A tyrosine sits among the helices of this target site, with an isoleucine, a phenylalanine and a valine for company and charged side chains around them. The target was a guanylate kinase-like domain-containing protein from Lachnospiraceae, and its partner was a minibinder of 69 residues.

Target sequence: MSKPIKFLVLGRTASGKSSIAKEVCKRLNLISVMSYTTRPQRKSEKSGADHIFITEKEVKQYKNDIVAYTEINGYKYFTTFNMLDKSDVYVIDPMGLDNLKVKCGDRYKFIEIYIRTPIKLTEERAKKRGDDIKDFKRRYVDENLQFTEYENRHTFHYHLRNDRPFDESVDKVCEWVKNELGKE

Starting binder: MDEKARKEAEKLMKEYKKATKDDDEKKMIKIKKRLIEIAEKHKDDPELQRLLNVYFKNIEVMDYFHKNN

All the structures and binding effects we will look at were computed, and none was measured.

That tyrosine was the target's Y140. The binder's third helix laid V61 and F65 against it and its neighbors, and Y64 against the target's I119 and E123. Earlier in that helix, V54, Y55, K57 and N58 covered target residues from N144 to E149, while K17, on the first helix, paired with the target's D142. Each mutant was compared with its parent, the best design up to that point. Substitutions always refer to the binder.

## Positions 13, 47 and 53

The first mutant combined M to L at position 13, E to R at position 47 and N to D at position 53, and was predicted to stabilize the complex. The methionine, on the first helix, had made no steady contact, whereas leucine packed against the target's L145. Position 47 stayed clear of the target, and 53 only grazed its N152. The new hydrophobic contact was a plausible cause, though no substitution was tested alone. All three were carried forward.

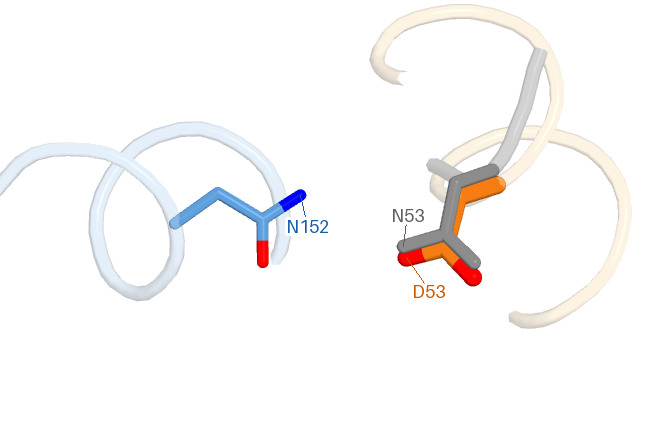
N to D at position 53 near the target's N152, with the old side chain in gray, the new one in orange and target residues in blue. In every panel, a dashed line is a polar contact in that particular model; the text follows the consensus of the predictions, so the two can differ.

## Positions 21 and 69

K to D at position 21, together with N to Q at position 69, was predicted to stabilize the complex. Position 21 had no steady target contact either way. At the binder's tail, a hydrogen bond to the target's K137 gave way to a glancing touch, and the binder's V61 lost contact with the target's I119. The contacts did not explain the gain. This mutant became the parent.

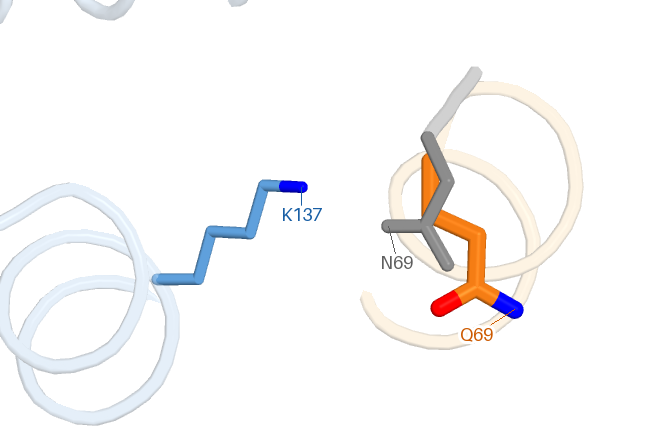
N to Q at position 69 beside the target's K137.

## Position 57

With K to N at position 57, the prediction was a destabilized complex. Lysine had packed on the target's T148. Asparagine kept that contact and added hydrogen bonds to N144 and T148. Such bonds must repay the cost of shedding water, and perhaps these did not. Lysine stayed.

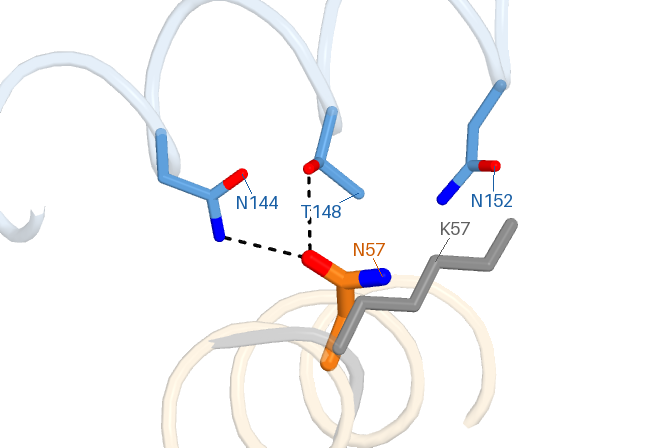
K to N at position 57 among the target's N144, T148 and N152.

## Positions 64 and 69

Y to N at position 64 and Q to E at position 69 were together predicted to destabilize the complex severely. No reliable binding pose emerged. In the parent, the tyrosine had rested on the target's I119, while the glutamine only brushed K137. Losing the ring seemed the likelier problem, but the pair could not be separated, and both were dropped.

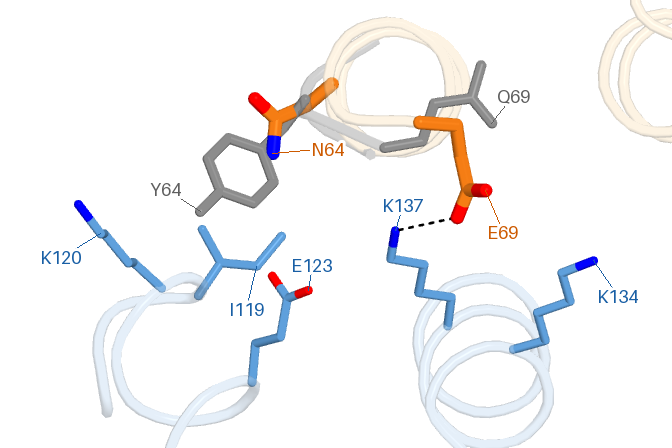
Y to N at position 64 and Q to E at position 69, with the target's I119, E123 and K137.

## Positions 13, 57 and 64

Next came L to V at position 13, K to R at position 57 and Y to K at position 64, predicted to destabilize the complex greatly. The original side chains had packed on the target's L145, T148 and I119, respectively. With all of them changed and no trustworthy pose to inspect, no single substitution could be blamed. The parent stood.

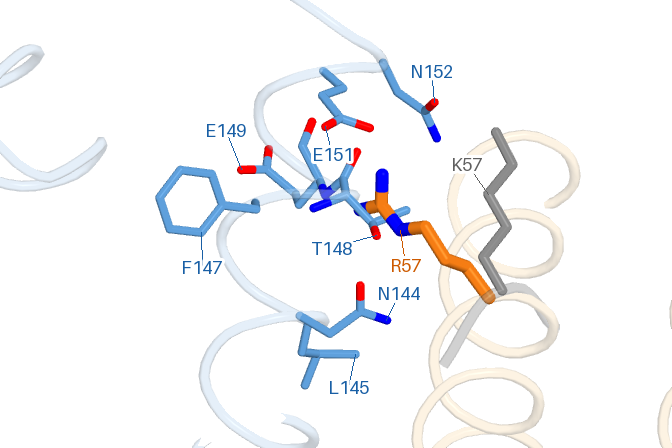
K to R at position 57, laid onto the earlier design's pose, near the target's N144, T148 and N152.

## Positions 17 and 54

K to E at position 17 with V to I at position 54 left the predicted stability about unchanged. Reversing the charge traded a salt bridge with the target's D142 for one with R138, but put the glutamate close to the like charge of D142. Isoleucine kept valine's packing on the target's T148 and E149 and lost L145. Gains and losses may have canceled, and neither substitution was kept.

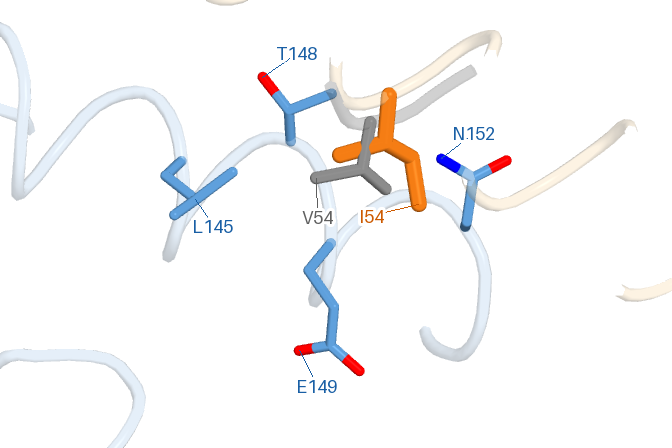
V to I at position 54 facing the target's L145, T148 and E149.

## Positions 58 and 66

A mutant carrying N to D at position 58 and H to Y at position 66 was predicted to destabilize the complex. Aspartate still packed on the target's L145 and added a hydrogen bond to N144, but the binder's M62 came off the target's V141. Position 66 made no steady contact before or after. A charge beside a leucine may have been costly, though that was not isolated. The parent remained.

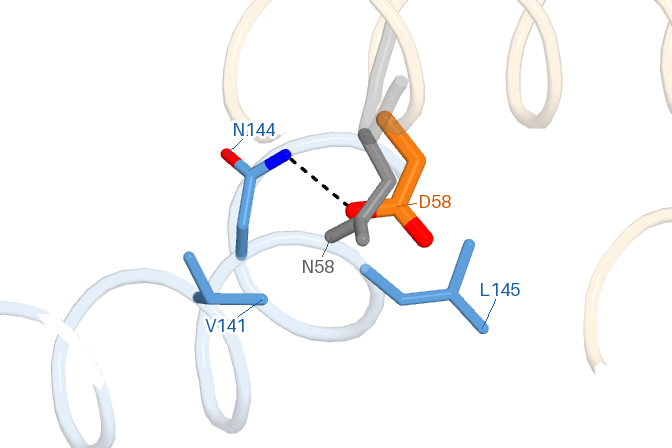
N to D at position 58 with the target's V141, N144 and L145.

## Position 55

Y to R at position 55 was predicted to destabilize the complex. Tyrosine had packed against the target's L145, whereas arginine formed a salt bridge with E149, and the binder's N58 gained a hydrogen bond to the L145 backbone. Apparently those polar contacts could not replace a broad ring covering a hydrophobic side chain. Tyrosine was retained.

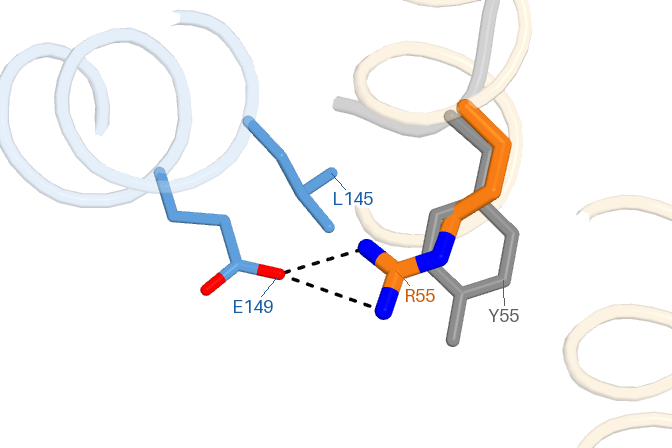
Y to R at position 55 near the target's L145 and E149.

## Positions 62 and 65

For M to Y at position 62 plus F to Y at position 65, a strongly destabilized complex was predicted. The methionine had touched the target's V141, and the phenylalanine had nestled among I119, F136, K137, Y140 and V141. The mutant had no dependable pose. Either the bulk at 62 or a hydroxyl entering a largely nonpolar pocket at 65 could have been responsible. Neither went forward.

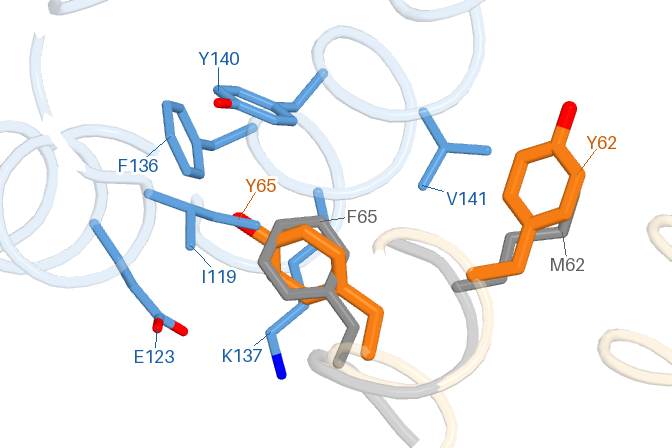
F to Y at position 65 and M to Y at position 62, with the target's I119, F136, Y140 and V141.

## Position 50

R to N at position 50 was predicted to stabilize the complex substantially. Both side chains, on the third helix, made only marginal contact with the target's N152. Further along, the binder's V61 regained its packing on the target's I119. Removing a long, charged side chain may have let the helix settle better, but the local contacts offered little explanation for so large an effect. This became the new parent.

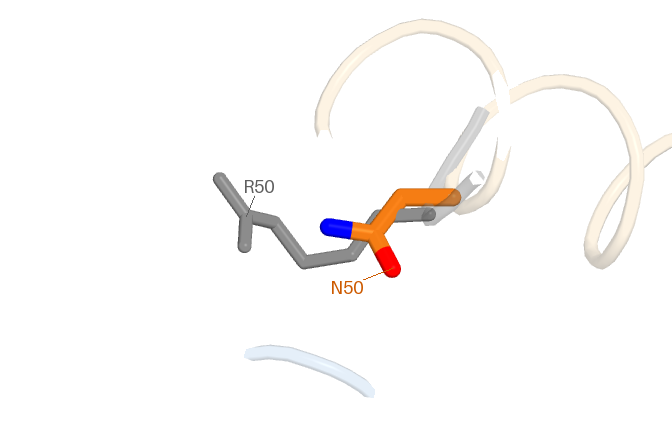
R to N at position 50, with no target residue close enough to be drawn.

## Position 58

Prediction had N to Q at position 58 destabilizing the complex. The longer amide still packed on the target's L145, and it hydrogen-bonded to N144 and the backbone of V141 and L145. Other new contacts included bonds from the binder's N50 and K57 to the target's N152. However, the binder's L13 and V54 both left L145, and its K17 lost the salt bridge to D142. The extra length seemed to shift the interface, so asparagine stayed.

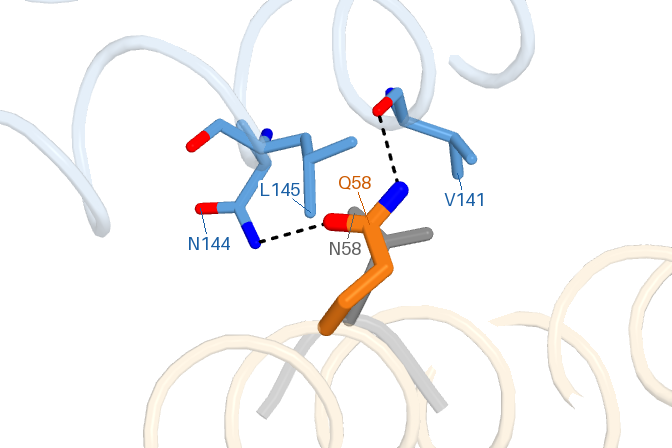
N to Q at position 58 beside the target's V141, N144 and L145.

## Position 64

On its own, Y to Q at position 64 was predicted to destabilize the complex sharply. In this parent, tyrosine packed on the target's I119 and K120 and hydrogen-bonded to E123. Glutamine can also make hydrogen bonds, yet it gave no credible pose, suggesting that the ring's surface and reach mattered. The substitution was discarded.

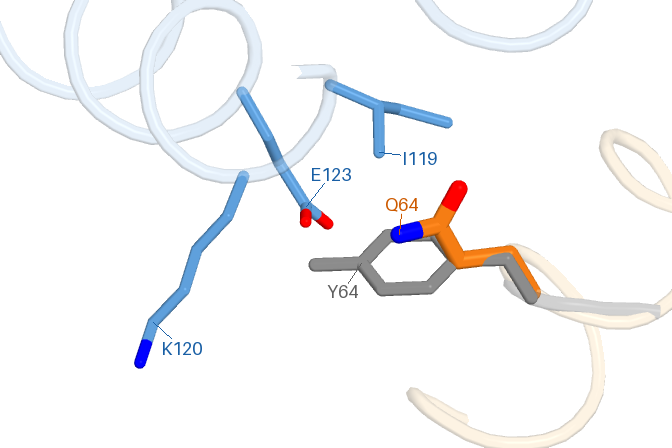
Y to Q at position 64, laid onto the earlier design's pose, with the target's I119, K120 and E123.

## Position 65

A large predicted destabilization of the complex followed F to I at position 65. Phenylalanine had occupied the target's pocket around F136 and Y140, and with isoleucine the binder could not be placed reliably. Hydrophobicity alone was apparently insufficient, since a shorter, branched side chain cannot fill space as a flat ring does. Phenylalanine stayed.

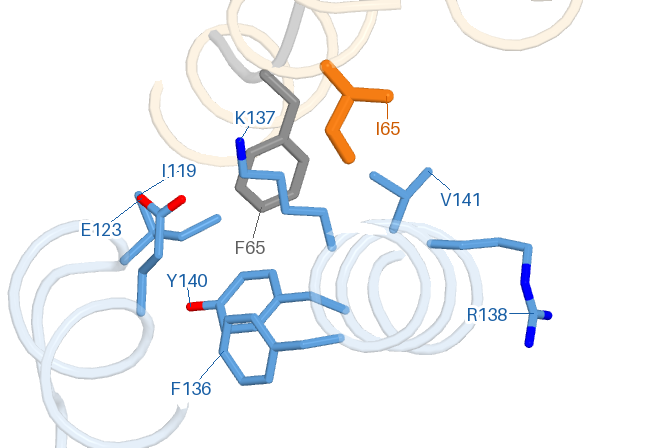
F to I at position 65 among the target's I119, F136, Y140 and V141.

## Positions 65 and 69

F to L at position 65, paired with Q to F at position 69, was predicted to destabilize the complex heavily. Again the pose was unresolved. The pair removed the ring from the target's pocket and added one at the tail, which had only skimmed the target's K137. The result fitted a need for phenylalanine at 65, without isolating it. Both were dropped.

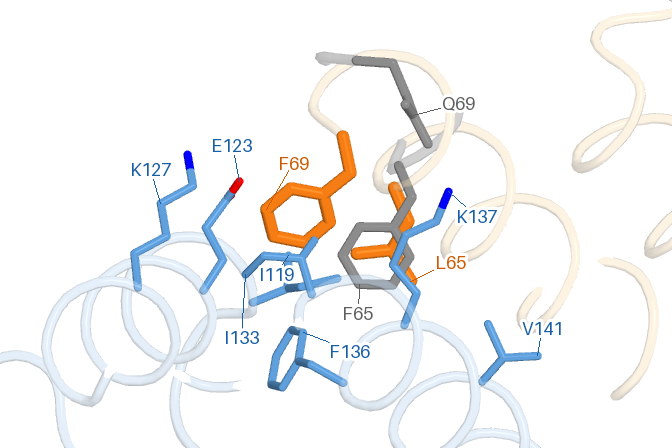
F to L at position 65 and Q to F at position 69, near the target's I119, F136 and K137.

## Positions 53, 64 and 65

Combining D to Q at position 53, Y to S at position 64 and F to H at position 65 was predicted to destabilize the complex profoundly. The parent's D53 had by now formed a hydrogen bond to the target's N152, and both its rings here packed on I119. Serine is tiny, and histidine is smaller and more polar than phenylalanine. Lost packing was a reasonable inference, though no convincing pose was available to check it. The parent was kept.

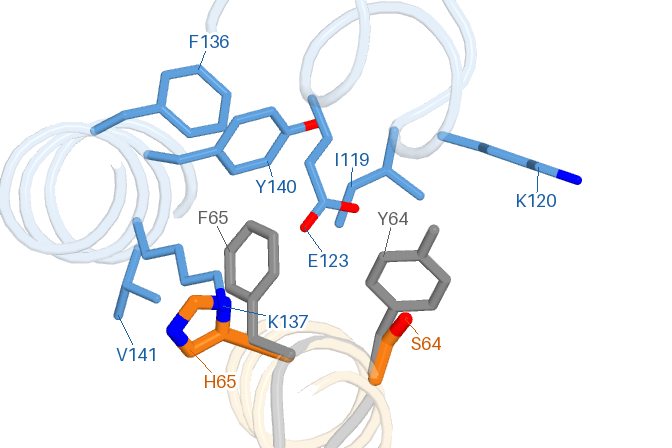
F to H at position 65 and Y to S at position 64, laid onto the earlier design's pose, with the target's I119, E123 and Y140.

## Positions 54 and 58

V to Q at position 54 alongside N to Y at position 58 was predicted to leave the complex far less stable. Both original residues had packed on the target's L145, with valine also touching T148 and E149. Larger replacements may have crowded this stretch, but the mutant yielded no firm pose, and it was set aside.

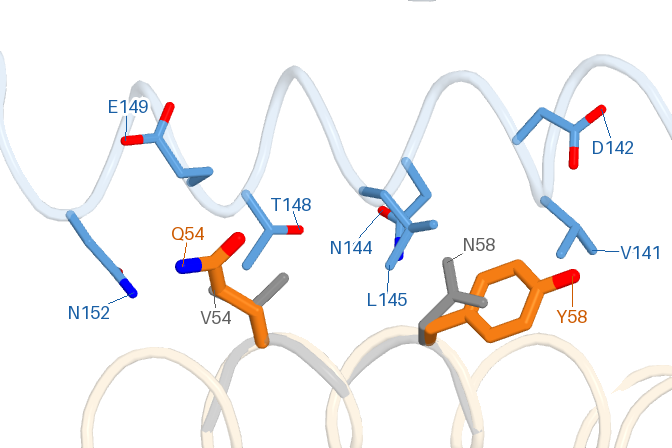
V to Q at position 54 and N to Y at position 58, laid onto the earlier design's pose, near the target's N144, L145 and T148.

## Positions 55, 61 and 69

Y to L at position 55, V to I at position 61 and Q to K at position 69 were jointly predicted to destabilize the complex by a wide margin. Leucine scarcely reached the target's L145, which tyrosine had covered. Isoleucine kept the packing on the target's I119 and Y140 and added N144, while position 69 still only grazed K137. The binder's N50 gained a hydrogen bond to the target's N152. Position 55 showed the clearest loss, though it was not isolated. None was kept.

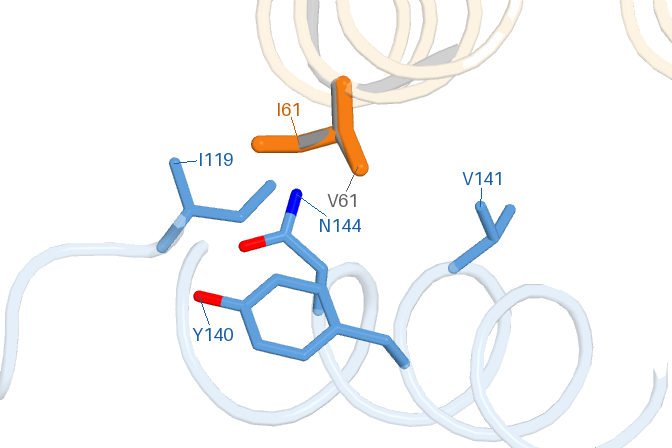
V to I at position 61 with the target's I119, Y140, V141 and N144.

## Positions 13 and 55

L to M at position 13 with Y to L at position 55 was predicted to destabilize the complex markedly. Methionine made no steady contact, and leucine at 55 again fell short, so the target's L145 lost packing from both. New contacts from the binder's N50 to the target's N152, and from V61 to N144, apparently did not compensate. The parent stood.

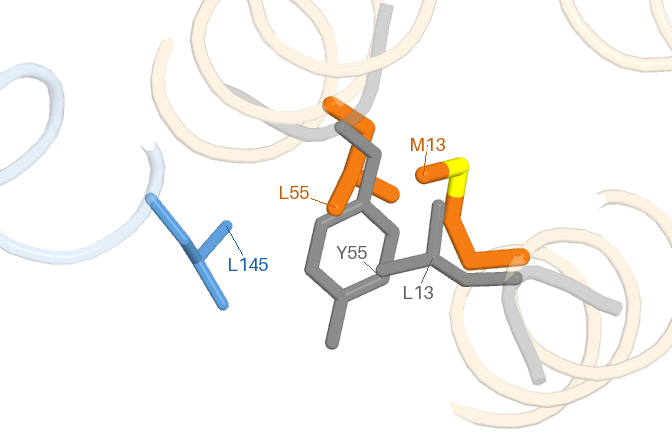
Y to L at position 55 and L to M at position 13 around the target's L145.

## What the predictions favor

The best design overall was the mutant that introduced N50, and it also carried L13, D21, R47, D53 and Q69. It was predicted to form a far more stable complex than the starting binder, with a confidently modelled interface.

Final binder: MDEKARKEAEKLLKEYKKATDDDDEKKMIKIKKRLIEIAEKHKDDPRLQNLLDVYFKNIEVMDYFHKNQ

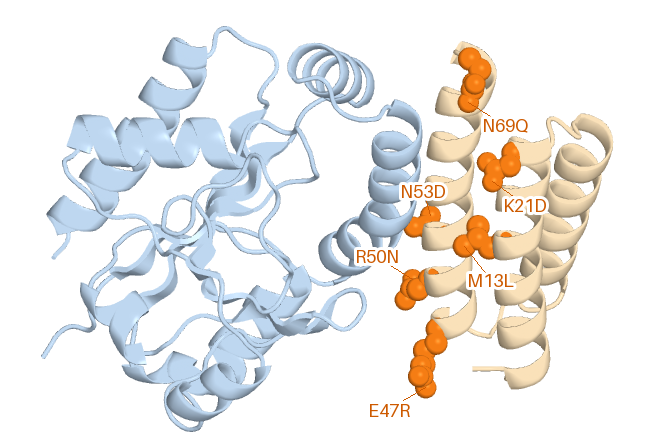
The whole final complex, with the target in pale blue, the binder in pale orange and side chains that differ from the start as orange spheres.

The predictions favored covering two hydrophobic areas of this target. The first, around I119, F136, Y140 and V141, called for phenylalanine at binder position 65 and tyrosine at 64, whose hydroxyl could reach the target's E123. The binder's V61 and M62 packed alongside. Every mutant that replaced either ring lost its pose.

The second area, around the target's L145, was best served by tyrosine at 55, leucine at 13 and compact residues at 54 and 58, with neutral asparagine preferred at 58. At the edges, the predictions favored lysine over asparagine at 57 and, strongly, asparagine over arginine at 50. The binder's K17 and D53 supplied polar contacts to the target's D142 and N152, though neither was shown to be essential.

What the predictions argued against was shrinking the aromatic side chains, lengthening position 58, and trading hydrophobic packing for extra hydrogen bonds or salt bridges.